# Nanobody design against an HTH hxlR-type protein

The target was a bacterial HTH hxlR-type domain-containing protein.

Target sequence: MENVNEEILLKCPIEKTMSVIGGKWTFLILRDLFYGPKRFAELERRLSGISPRTLSLRLKELEQENIIKRTIYSTMPPHVEYSLTKKGETLRPIFDAMKDWGNEWKILDE

Starting nanobody, numbered sequentially along the chain: QVQLQESGGGLVQAGGSLRLSCAASGSIYSFVYMGWYRQAPGKQREFVAISDDDQTKYAGSVKGRFTISRDNAKNTVYLQMNSLEPEDTAVYYCNVLQFDDLYWGQGTQVTVSA

Backbone model:
Amino acid sequence: MENVNEEILLKCPIEKTMSVIGGKWTFLILRDLFYGPKRFAELERRLSGISPRTLSLRLKELEQENIIKRTIYSTMPPHVEYSLTKKGETLRPIFDAMKDWGNEWKILDE
Amino acid sequence: QVQLQESGGGLVQAGGSLRLSCAASGSIYSFVYMGWYRQAPGKQREFVAISDDDQTKYAGSVKGRFTISRDNAKNTVYLQMNSLEPEDTAVYYCNVLQFDDLYWGQGTQVTVSA
Repeated sequence: MENVNEEILLKCPIEKTMSVIGGKWTFLILRDLFYGPKRFAELERRLSGISPRTLSLRLKELEQENIIKRTIYSTMPPHVEYSLTKKGETLRPIFDAMKDWGNEWKILDE
Repeated sequence: QVQLQESGGGLVQAGGSLRLSCAASGSIYSFVYMGWYRQAPGKQREFVAISDDDQTKYAGSVKGRFTISRDNAKNTVYLQMNSLEPEDTAVYYCNVLQFDDLYWGQGTQVTVSA
């Protein structure tokens, strides 16, 4: 079956990047994962106001883009952790640059 | 909020086959792990198999003999058990891991006679 989205105009590289990591929740998830692997409940607790459904969808999207991975531990009881892939780790300089810009220009309004 | 019901257990001779089924009902999301654990008399419950849409894992002792599969339309997970051995005798428990929430079935007895 042909891809139904082939009619969409090609996007520039910056737009392509934003389609993957753009959005409030996606940025916050990635920020937290730079500090190491997290369980779903840890991410949910740290991301005040996110619903479990929204968190699960954002994690699935990041996983489909190979930015994060899910690791199932077959212990008793079983559990799952989310962590950055090698591709996901390459986003760190982008986040550092955004942090540096924000600190330099000190955006103080809501 | 998730209820699990196993079926398909029974008595079988060594070398035989059984297929276990586990139907899940309740509040089930599309991104869940479903799996099988087992508990032999006097032993701790141990891992057998677990799966989601992307990942499948097996315990070393069952790899190559057991196959986990899912029917997402029916929220049902199966365990095809081939080349059964007496050491496979146990109560088999289905589970669902939904985010950090873990749900268990009541178990189904599998007995493999020599």

All structures and binding changes here were predicted by computation, not observed experimentally.

## CDR1 and the target's strands

The first candidate changed Y to L at position 33 in CDR1 and was predicted to strengthen binding greatly. Tyrosine had hydrogen-bonded to target R70 and lain against R70, I72 and V80, whereas leucine touched only I72. New contacts appeared elsewhere, between binder Y29, I50 and L97 and target R53, P78 and V80, respectively, so the smaller side chain may have let the nanobody settle better. This became the template, the best design so far and the basis for further replacements.

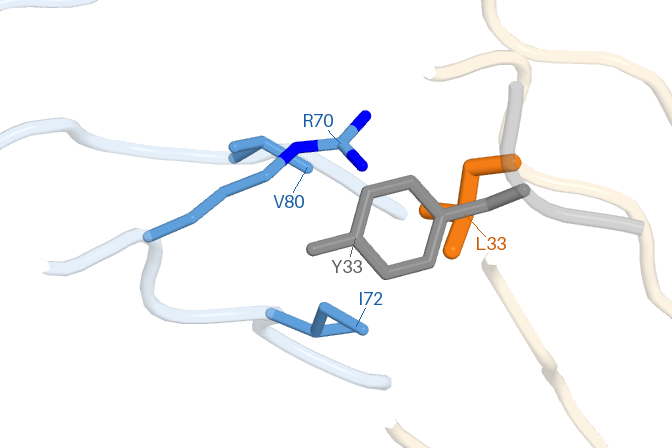
Y to L at position 33 near target R70, I72 and V80, with the old side chain gray, the new one orange and target residues blue. Dashes in these pictures mark polar contacts in a single prediction; some don't hold up in repeat predictions, and the text doesn't count them.

With S to R at position 30, also in CDR1, predicted binding was essentially unchanged. Neither side chain made lasting contact with the target, and the template kept serine.

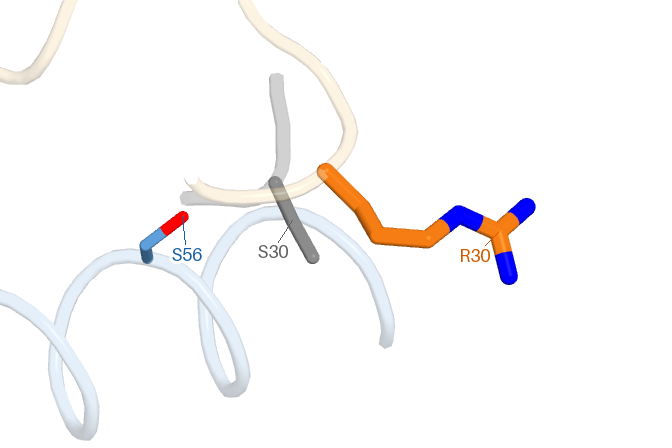
S to R at position 30, with target S56.

## CDR3 around target R39 and F40

Replacing D with Y at position 100 made predicted affinity fall sharply. Aspartate had formed a salt bridge with target R39 and a hydrogen bond to the backbone of A41. Tyrosine rested against F40, A41 and E44 but made neither bond, suggesting that extra surface could not substitute for a well-placed carboxylate.

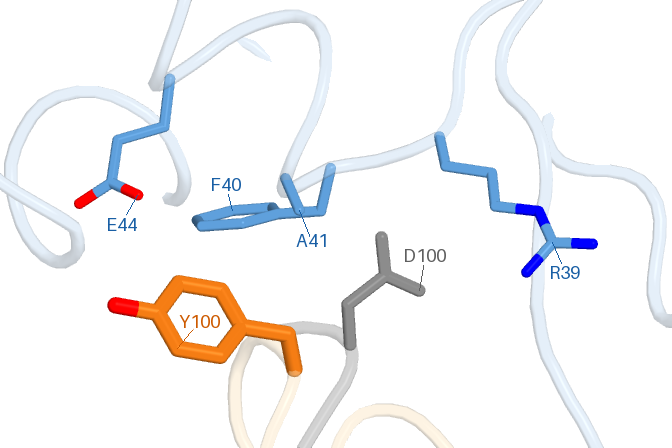
D to Y at position 100, with target R39, F40, A41 and E44.

The next candidate combined F to N at position 99 with D to Y at position 100, and scored far below the template. Phenylalanine had covered target F40, P52 and S56, while asparagine reached only F40. Y100 hydrogen-bonded to target E44 but again lacked aspartate's bonds. Since the tyrosine was very costly alone, asparagine's share was unclear. Neither replacement was kept.

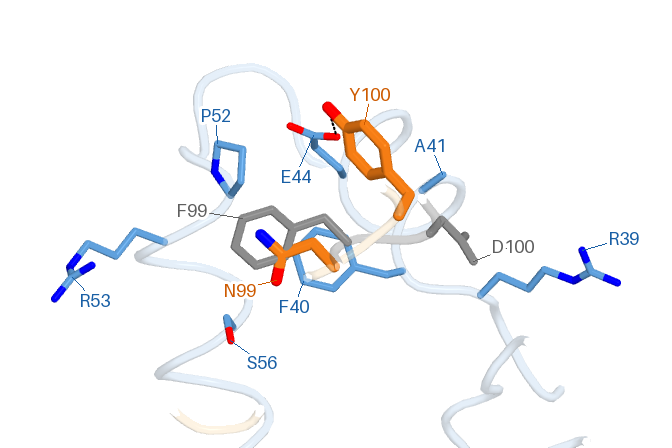
F to N at position 99 and D to Y at position 100, with target R39, F40, A41, E44, P52, R53 and S56.

## CDR1 and CDR3 along the strands and proline loop

Predicted affinity decreased with L to I at position 33. Both isomers touched target I72, but binder Y29 and I50 lost their contacts with R53 and P78, and binder Q55 lost its hydrogen bond to the R70 backbone. Isoleucine branches closer to the main chain, which may have disturbed the fit. Leucine stayed.

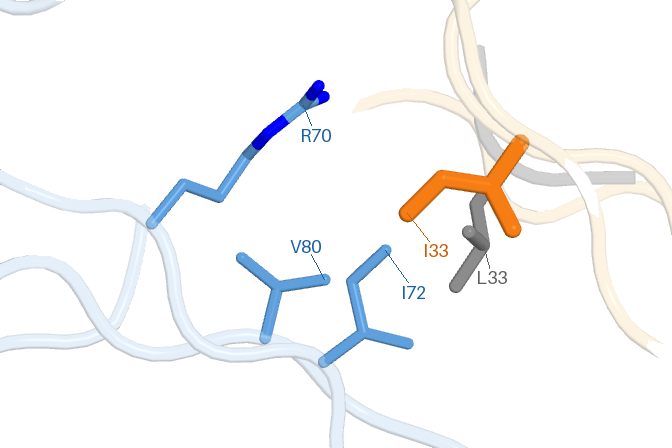
L to I at position 33, with target R70, I72 and V80.

F to H at position 31, together with L to G at position 97, was predicted to weaken binding. Histidine traded phenylalanine's contacts with target S56 and K60 for a hydrogen bond to E63 and a main-chain bond to R70. Glycine, having no side chain, gave up leucine's contacts with target H79 and V80. That lost packing was a plausible cause, but the two effects could not be separated, and the pair was dropped.

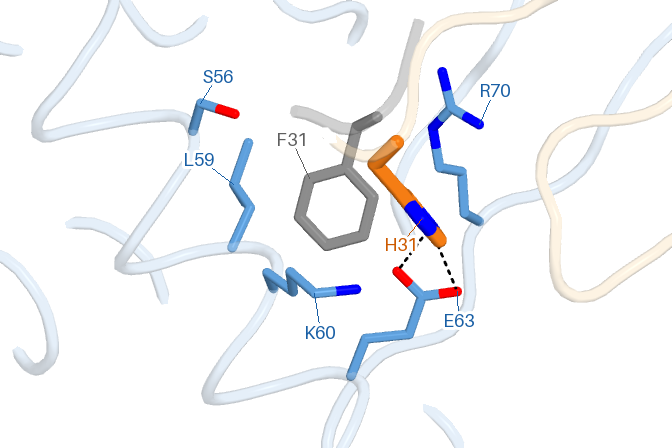
F to H at position 31, with target S56, L59, K60, E63 and R70.

A candidate carrying S to D at position 30 and L to N at position 102 scored above the template. Aspartate just grazed target S56, where serine had made no stable contact. Asparagine preserved leucine's contacts with target P77 and P78 and added a hydrogen bond to the P78 backbone, whose carbonyl can accept one from an amide. Either replacement might have been responsible, and both entered the template.

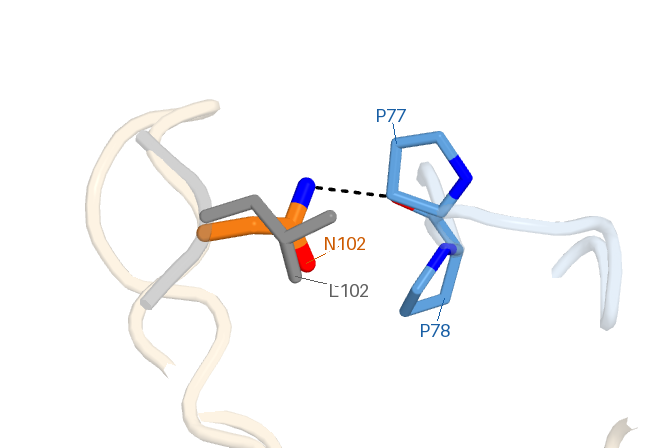
L to N at position 102, with target P77 and P78.

Predicted affinity rose with F to I at position 31. Phenylalanine had touched target S56 and K60 and made a main-chain hydrogen bond to R70, yet isoleucine had no persistent target contact. The benefit probably came through its neighbors: binder D30 now hydrogen-bonded to S56, and binder V32 met R70 and V80. This candidate became the template.

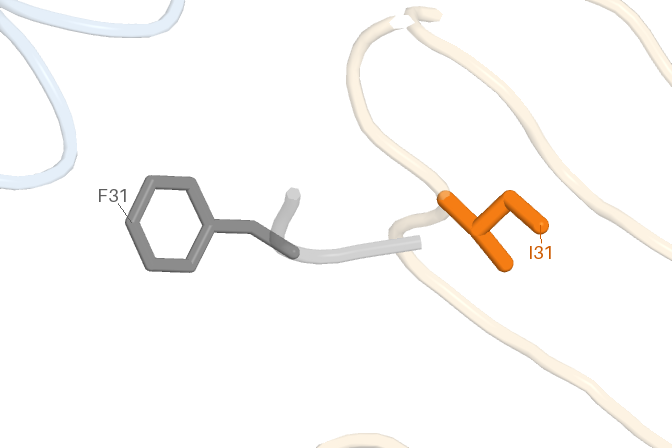
F to I at position 31, with the old binder laid onto the new pose and no target residue close enough to draw.

Changing N to F at position 102 reduced predicted binding. The ring touched target P77 but lost both the contact and the backbone hydrogen bond with P78. Although aromatic rings often stack well on proline, this site seemed to suit a small hydrogen-bond donor, and asparagine was retained.

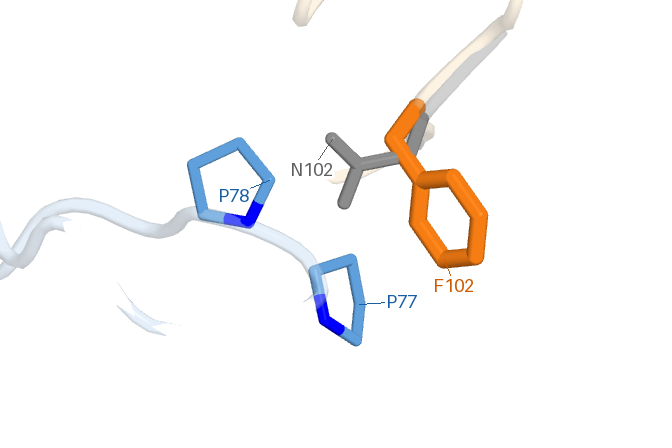
N to F at position 102, with target P77 and P78.

L to R at position 97 caused a large decrease in predicted affinity. Arginine still touched target H79 and gained a hydrogen bond to the P78 backbone, but lost V80. Binder D100 also lost its salt bridge to R39, and binder N102 its packing against P78. The long, charged side chain apparently unsettled the surrounding CDR3 contacts, so it was discarded.

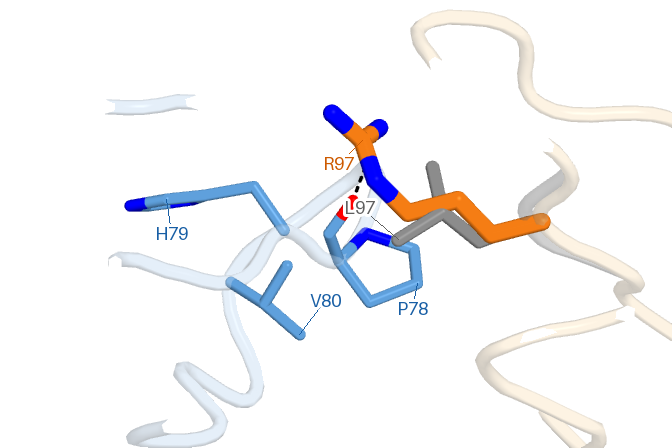
L to R at position 97, with target P78, H79 and V80.

## CDR2 at target R70

The candidate with D to Y at position 52 scored below the template. Aspartate had touched target R70 and I72 and formed a salt bridge with R70, while tyrosine kept only I72. Binder D53 took up a salt bridge with R70, but also came near the similarly charged target E63, and binder Q55 lost its backbone hydrogen bond. Aspartate seemed better placed at 52 and remained there.

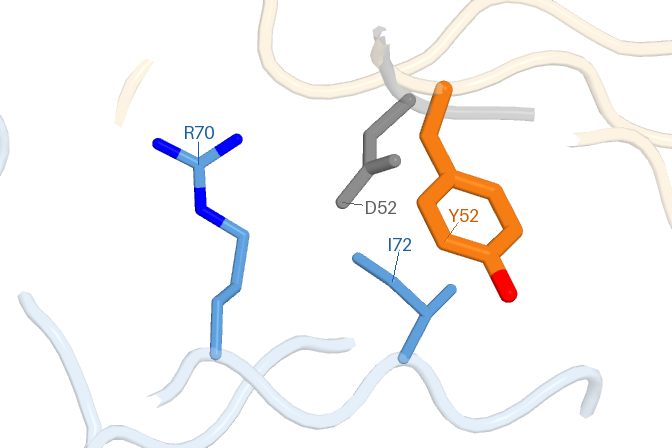
D to Y at position 52, with target R70 and I72.

## CDR3 from target F40 to V80

With D to V at position 100, predicted binding was greatly reduced. Valine touched target F40 and A41 but made neither the R39 salt bridge nor the A41 backbone hydrogen bond, and binder L97 lost H79 and V80. A small and a large uncharged side chain had now fared similarly, pointing to aspartate's chemistry more than its size. The template kept D100.

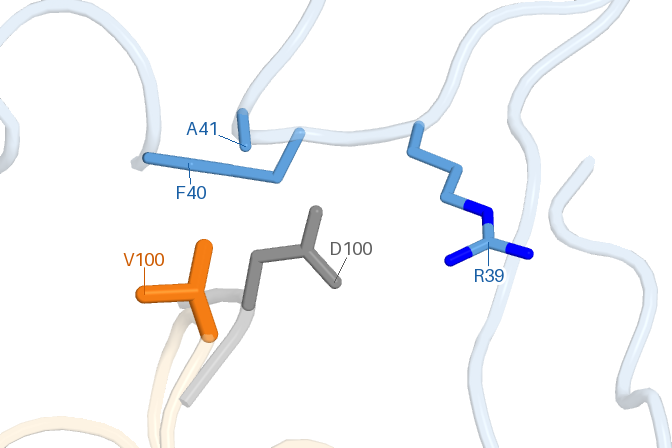
D to V at position 100, with target R39, F40 and A41.

F to L at position 99 left predicted affinity about the same. Leucine held on to target F40 while giving up P52 and S56, so those outer contacts appeared to add little. Phenylalanine stayed in the template.

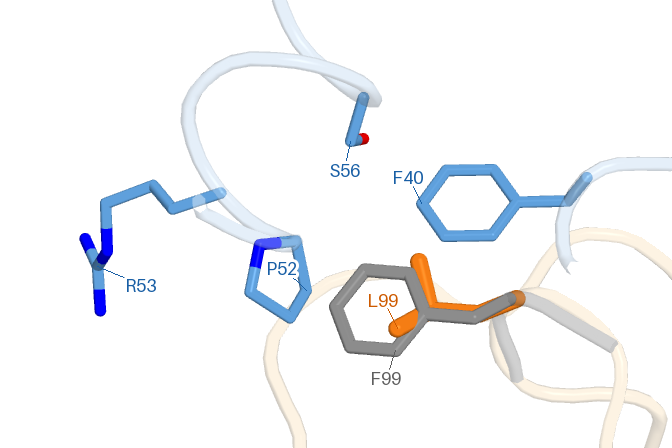
F to L at position 99, with target F40, P52, R53 and S56.

Predicted affinity fell when N to F at position 95 was paired with L to F at position 97. The rings met the same target residues as their predecessors, P78 for position 95 and H79 and V80 for position 97, while binder V32 lost V80. Crowding was possible, but the contacts did not clearly explain the result or single out either ring. Neither was carried forward.

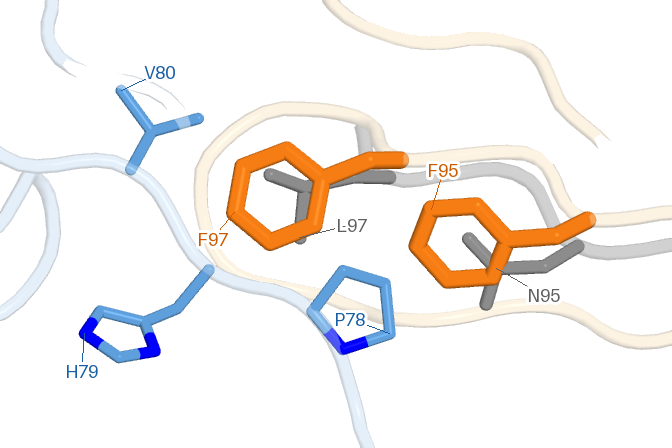
N to F at position 95 and L to F at position 97, with target P78, H79 and V80.

## Polar contacts in CDR1 and CDR2

D to N at position 30 made no real difference to predicted binding. Asparagine maintained the contact and hydrogen bond with target S56 but lost the salt bridge that aspartate made with K60 in this template. The charge therefore looked dispensable, though the template kept it.

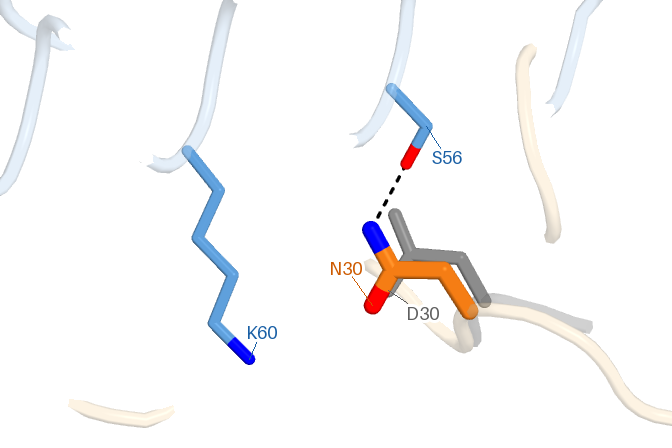
D to N at position 30, with target S56 and K60.

A candidate with K to N at position 57 in CDR2 scored about level with the template. Lysine had lain against target I72 and hydrogen-bonded to its backbone, whereas asparagine only brushed I72 and S74. Those lysine contacts apparently contributed little, and the template stood.

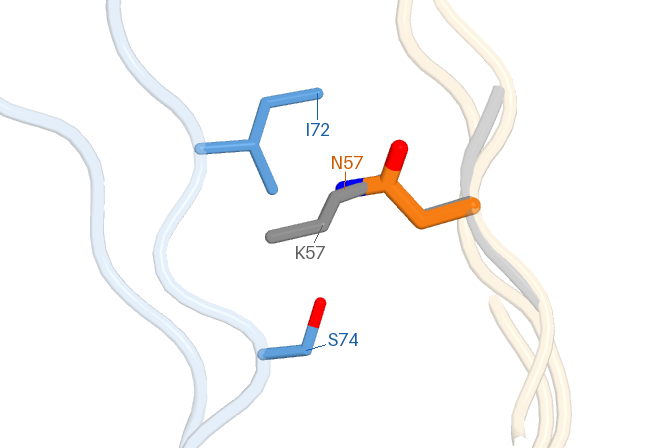
K to N at position 57, with target I72 and S74.

## The whole interface

The best design carried S to D at position 30, F to I at position 31, Y to L at position 33 and L to N at position 102. It scored far above the starting nanobody, with a confidently predicted interface.

Final sequence: QVQLQESGGGLVQAGGSLRLSCAASGSIYDIVLMGWYRQAPGKQREFVAISDDDQTKYAGSVKGRFTISRDNAKNTVYLQMNSLEPEDTAVYYCNVLQFDDNYWGQGTQVTVSA

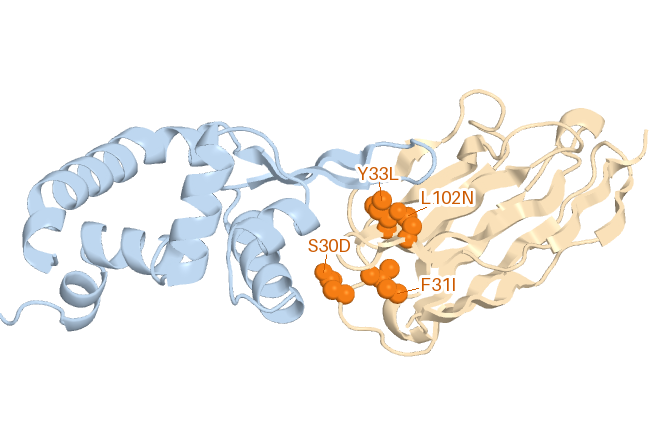
The final complex, with the target pale blue, the binder pale orange and side chains that differ from the start as orange spheres.

The predictions favored a binder with aspartate at 100 for target R39 and the A41 backbone, aspartate at 52 for target R70, and asparagine at 102 for the P78 backbone. Between these polar anchors, they favored leucines at binder 33 and 97 against the strand residues I72, H79 and V80. Isoleucine was preferred to phenylalanine at 31, apparently for its effect on neighboring residues. Binder framework residues Y37, R45, F47 and W104 covered the target's S74 to P78 loop but were never varied.

There was some latitude at binder 30 (aspartate or asparagine), 57 (lysine or asparagine) and 99 (phenylalanine or leucine). The predictions argued against removing the carboxylate at 100, arginine at 97, isoleucine at 33, and aromatic rings at 33, 52 or 102 or at 95 and 97 together.